User: What surface of the target does this binder cover? The target is the bacterial sulfur reduction protein DsrE, and the design is a 91-residue minibinder.

Target: MSKAAFIILAAGDTHESLGRVVNAFMGALEYAKEGGGEARIIFDGAGTQAAAEFSKKDHKYNELFEKVRGQIDGACSYCAGAFEVTDKIKEANITLIDEFKGHPSFKKLIDDGYQVLVF

Starting design: NDIAMNRFLAVAAQQMMTMVDKLKKENGGELTDKGKAAVKKDMAKVAKKGAKEIGLSKKEQKLFLKAVDVMLAKGEKFNPRRFRKYMKELQ

Computed backbone of the complex, before any changes:
């Protein structure tokens, strides 16, 4: 059974970074919608800004965001602070993750048998 | 629909986490068995709202509340992914 974590570092604020976020969401949909697959989405680094923006109802890709929301683990707690989006993340009902010194634990993902894809 | 369920679970997860954090602060950093029961009671009200607002079936309400029990027992953070995971596993 295929298990993947989709780590989103892209802010989604340029054409290229928007494409990275959308592609990560599409990959997560494939894993989650195919029988027996698992997908976990984690917003990290500048990707915490993407979490804040794509969660807004008026964002062009909000419908897609809401479709993948069932696969979202959360957003890096430390990075949300560093990019000044902590309150926006909380308002979006996205969990803040602190597994290792304020960050998601990538080691735990690997130890749990997840392939880690970075966008 | 799937989007409505995702939004419901996101709001429920945040409400559950807020209550757990408050109860821990009131009890020296620990969530007691009485605290878990209080959280479960609050989430039962949330499940009934979900029935009214987004048409959660009785089966979905029961699975939602079983998922609450699992997350409280494990001390896990709450998010829509964990709700969906446990609701699927507990079918």
């Amino acid at each position: 059974m295929s298990k993947a974590a989709f780590i989103i570092l892209a802010a989604g604020d340029t054409h290229e970074s928007l494409g990275r976020v959308v592609n990560a969401f599409m990959g997560a949909l494939e894993y989650a919608k195919e029988g027996g697959g698992e997908a976990r989405i984690i917003f990290d680094g500048a990707g915490t800004q993407a979490a804040a923006e794509f969660s807004k109802k008026d964002h062009k890709y909000n419908e897609l965001f809401e479709k993948v929301r069932g696969q979202i683990d959360g957003a890096c707690s430390y990075c949300a602070g560093a990019f000044e989006v902590t309150d926006k993340i909380k308002e979006a009902n996205i969990t803040l993750i602190d597994e290792f010194k304020g960050h998601p634990s990538f080691k735990k993902l690997i130890d749990d048998g997840y392939q880690v894809l970075v966008f | 629909n799937d989007i409505a369920m995702n939004r419901f679970l996101a709001v429920a997860a945040q409400q559950m986490m807020t209550m757990v954090d408050k109860l821990k602060k009131e009890n020296g950093g620990e969530l007691t068995d009485k605290g878990k029961a209080a959280v479960k009671k609050d989430m039962a009200k949330v499940a009934k709202k979900g029935a009214k607002e987004i048409g959660l079936s009785k089966k979905e309400q029961k699975l939602f509340l079983k998922a609450v029990d699992v997350m409280l027992a494990k001390g896990e953070k709450f998010n829509p992914r964990r709700f969906r995971k446990y609701m699927k596993e507990l079918q």

Model: It covers the target's helical stretch from E66 to Q71, the strand around R40, and loop residues including D73, N93 and T95. The binder reaches them with helix 1, helix 4 and the loop before helix 4. All structures and outcomes here are computed predictions, with no binding measured.

User: What does F to A at position 78 do?

Model: The binder's loop residue F78 hydrogen-bonds to target T95 through its backbone. The change is a large predicted gain and becomes the running best. Alanine keeps that bond, so the contacts don't explain the gain.

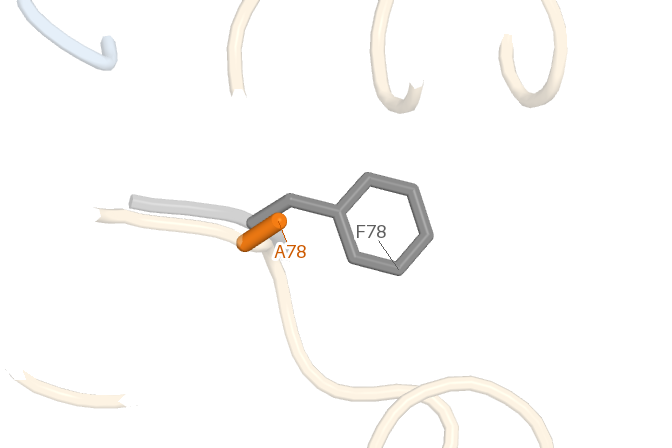
F to A at position 78, old side chain gray and new orange, with no target residue (blue in other close-ups) near enough to draw. The close-ups each come from a single predicted structure, whose polar contacts are dashed; some don't hold up in repeat predictions, and the text doesn't count them.

User: And R to F at position 81?

Model: R81, in binder helix 4, forms a salt bridge with target D73 and lies against Q71 and the similarly charged R40. Phenylalanine is predicted to be beneficial and is kept. It touches those three residues plus E38 and A39, and its backbone bonds to that of target I72. Removing repulsion while broadening the packing probably outweighs the lost bridge.

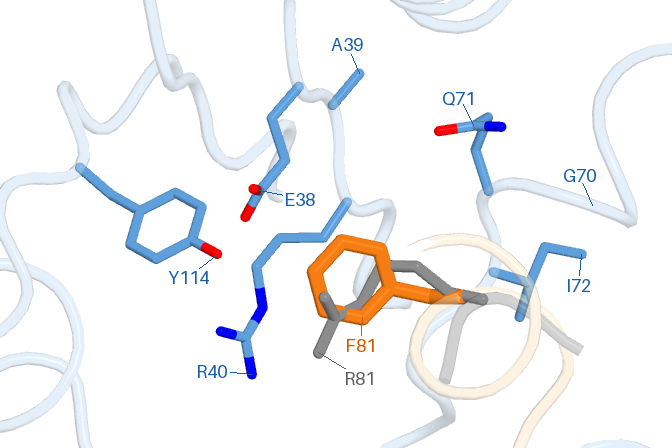
R to F at position 81, with target E38, A39, R40, Q71 and I72.

User: What about N to L at position 79 with K to R at position 85?

Model: The binder's loop residue N79 hydrogen-bonds to target D73, and binder K85, in helix 4, pairs with target E38. This variant comes out behind in the prediction and is dropped. The binder shifts, with leucine against target R40 and D73 and arginine still bridging to E38. Lost hydrogen bonds may matter, but neither change is isolated.

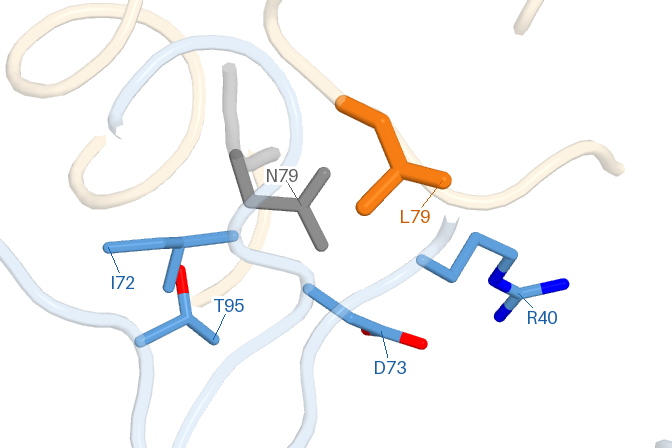
N to L at position 79, with target R40, I72, D73 and T95.

User: How does A to E at position 10 fare?

Model: A10, in binder helix 1, rests against target R69. Glutamate is expected to hurt badly, so alanine stays. No reliable binding arrangement emerges. Although an acid could pair with arginine, there may be room only for a small side chain.

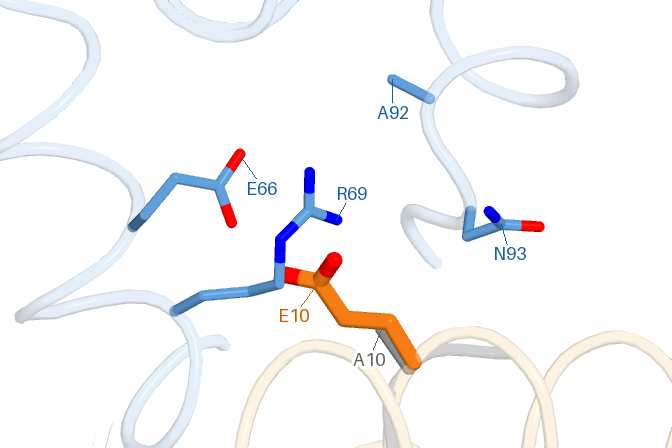
A to E at position 10, overlaid on the earlier pose beside target E66, R69 and N93.

User: K to Y at position 77?

Model: K77, in the binder's loop, touches target T95 and hydrogen-bonds to the backbone of L96. Tyrosine ranks far lower than the running best and is dropped. The binder cannot be placed with confidence, perhaps because the ring fits this loop poorly.

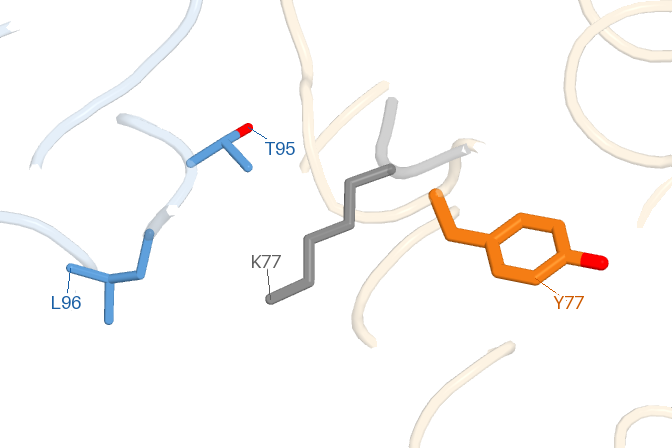
K to Y at position 77, overlaid on the earlier pose beside target T95 and L96.

User: What happens with R to Y at position 7?

Model: R7, in binder helix 1, forms a salt bridge with target E66. The result is a large predicted loss, so arginine remains. Tyrosine only grazes target E66, R69 and N93, and binder F81 loses its backbone bond to I72. A flexible, positive side chain seems better suited to the acidic E66.

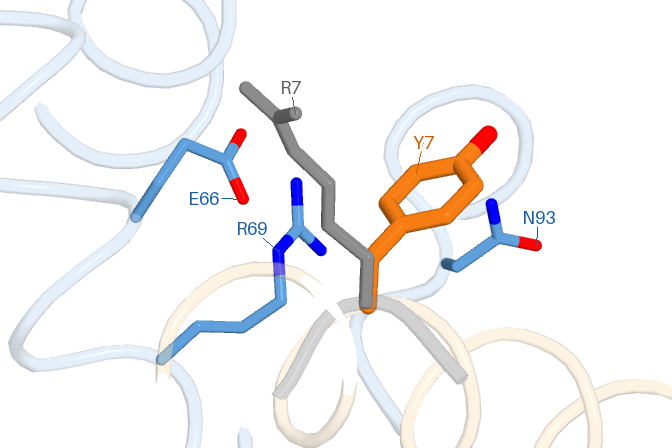
R to Y at position 7, with target E66, R69 and N93.

User: And R to T at position 82?

Model: R82, in binder helix 4, sits near the target's positive R40 while bridging to D73. Threonine comes out far behind in the prediction and is discarded. It makes no lasting target contact, and binder N6, K77 and F81 each lose an interaction. The bridge is probably worth more than the repulsion costs.

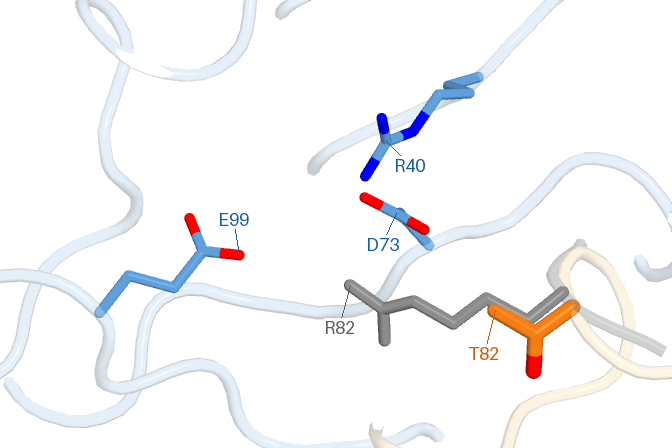
R to T at position 82, with target R40, D73 and E99.

User: How about N to Y at position 79?

Model: Binder N79 hydrogen-bonds to both the side chain and backbone of target D73. Tyrosine is predicted to be neutral, so asparagine stays. It lies against D73 and bonds to target E99, while binder K77 trades target T95 and L96 for E99. Gains and losses may cancel.

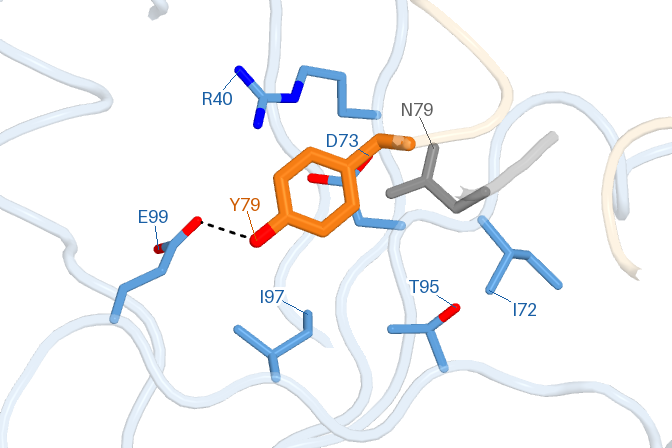
N to Y at position 79, with target R40, D73, T95 and E99.

User: What of N to L at position 6 with K to E at position 85?

Model: N6, in binder helix 1, hydrogen-bonds to the target backbone at E66 and K67, while binder K85 pairs with target E38. Together the changes are predicted to be strongly deleterious, and neither is kept. The binder moves: leucine meets target E38, glutamate pairs with target K108, and binder I3 and R7 lose interactions with E66. Lost backbone bonds, the charge reversal or both could be responsible.

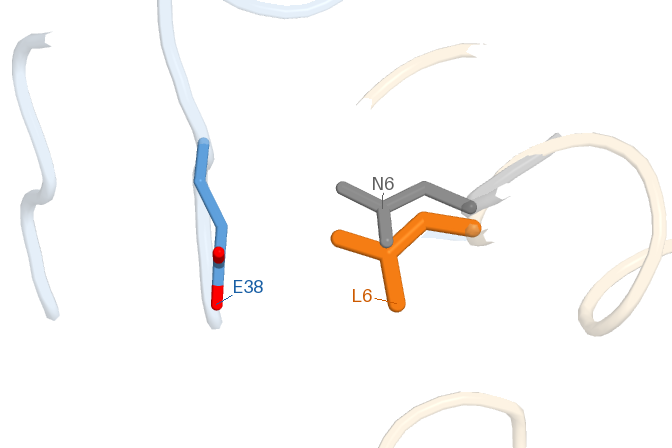
N to L at position 6, with the old binder overlaid on the new pose beside target E38.

User: R to A at position 82?

Model: This round replaces binder R82, the partner of target D73. Alanine ranks far lower and is discarded. The prediction finds no dependable placement for the binder. As with threonine, the missing salt bridge is the likely cause.

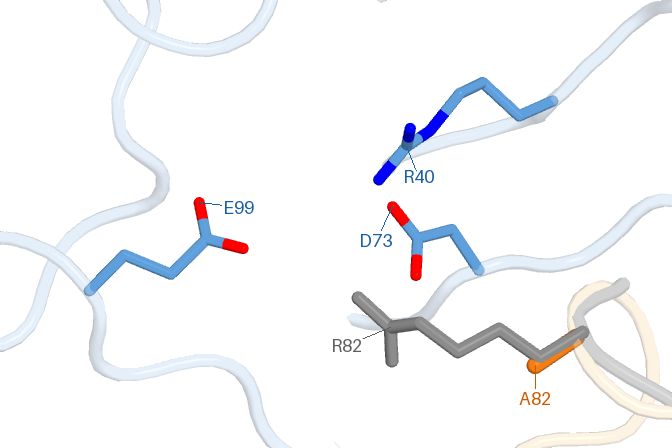
R to A at position 82, overlaid on the earlier pose beside target R40, D73 and E99.

User: What does N to S at position 79 do?

Model: Binder N79 rests on target D73 and hydrogen-bonds to it. Serine is expected to help and joins the running best. It keeps the bond to D73's side chain, though not its backbone, and binder N6 gains a bond to the backbone of target G70. A smaller polar residue may let the binder settle closer.

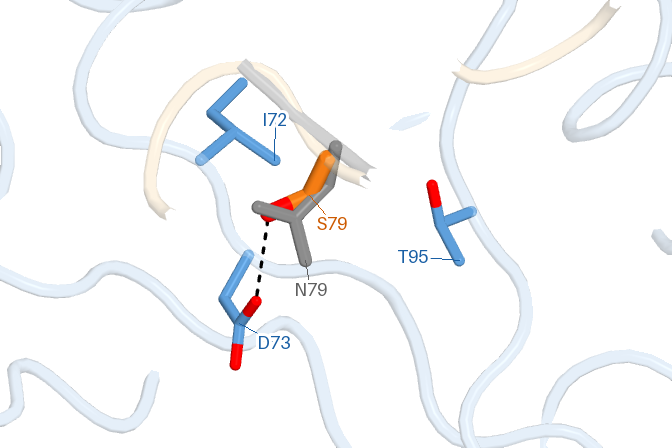
N to S at position 79, with target I72, D73 and T95.

User: And A to V at position 10 with P to D at position 80?

Model: Binder A10 touches target R69, and P80, in binder helix 4, touches target G70. The pair brings a large predicted loss and is dropped. No convincing complex forms. Valine may crowd R69, or aspartate may bury a charge, but this round cannot separate them.

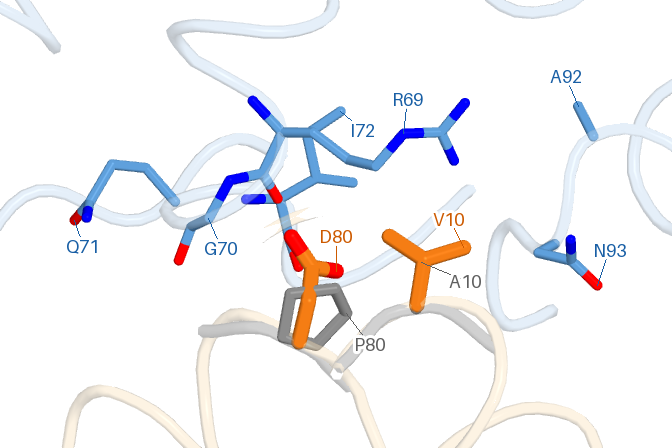
A to V at position 10 and P to D at position 80, overlaid on the earlier pose beside target R69, G70 and N93.

User: How does V to A at position 11 with M to N at position 17 fare?

Model: Both sit in binder helix 1, where V11 grazes target N93 and M17 has no consistent partner. The variant comes out ahead in the prediction, and both changes are kept. Alanine still only brushes N93, and asparagine skims target T95. These faint contacts don't explain the gain, and neither change can take the credit alone.

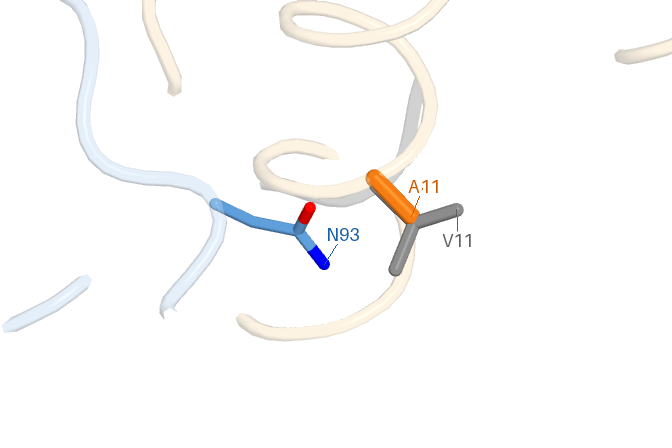
V to A at position 11, with target N93.

User: K to P at position 77?

Model: Binder K77 now simply leans on target T95. Proline ranks about level, so lysine stays. Proline hardly reaches T95, which suggests that lysine's contact is dispensable and tyrosine's problem is bulk.

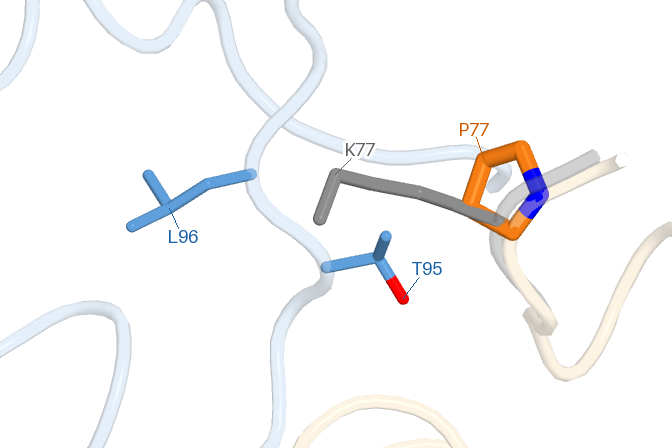
K to P at position 77, with target T95 and L96.

User: What about A to K at position 11?

Model: Binder A11 lightly touches target N93. The change is predicted to be neutral and is not kept. Lysine makes the same glancing contact, probably because this position lies at the interface's edge.

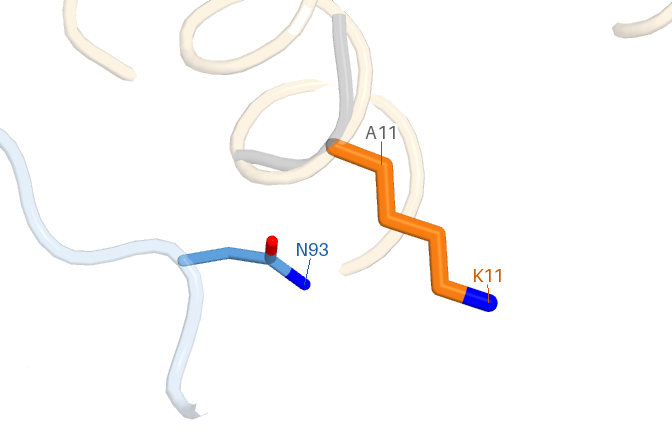
A to K at position 11, with target N93.

User: And P to A at position 80?

Model: Binder P80 sits against target G70. The prediction is essentially unchanged, so proline remains. Alanine also meets G70, and binder F81 adds packing against target I72. A compact, uncharged side chain seems sufficient.

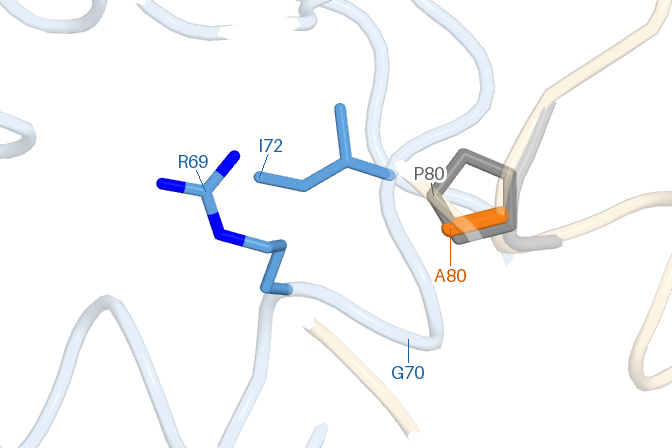
P to A at position 80, with target R69, G70 and I72.

User: Which design ranks highest overall?

Model: The one carrying A11, N17, A78, S79 and F81. It ranks far above the start, with a confidently predicted interface.

Final design: NDIAMNRFLAAAAQQMNTMVDKLKKENGGELTDKGKAAVKKDMAKVAKKGAKEIGLSKKEQKLFLKAVDVMLAKGEKASPFRFRKYMKELQ

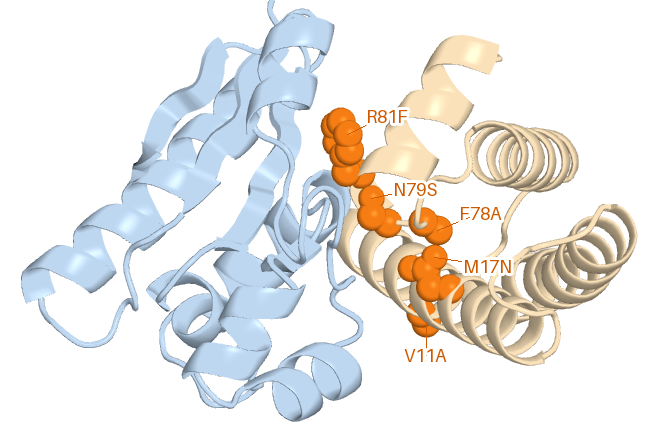
The final complex, target pale blue and binder pale orange, with side chains that differ from the start as orange spheres.

User: What does this target want from a binder?

Model: The predictions favor arginine at binder positions 7 and 82, facing target E66 and D73, and phenylalanine at 81, spread across target E38 to R40 and Q71. They also favor a small hydrogen-bonding residue at 79, alanine at 10 and 78, and a compact side chain at 80. Binder N6, bonding to the target's helical backbone, and K85, pairing with target E38, look worth keeping, though neither is changed alone.

They argue against glutamate at 10, tyrosine at 7 or 77, and short, uncharged residues at 82.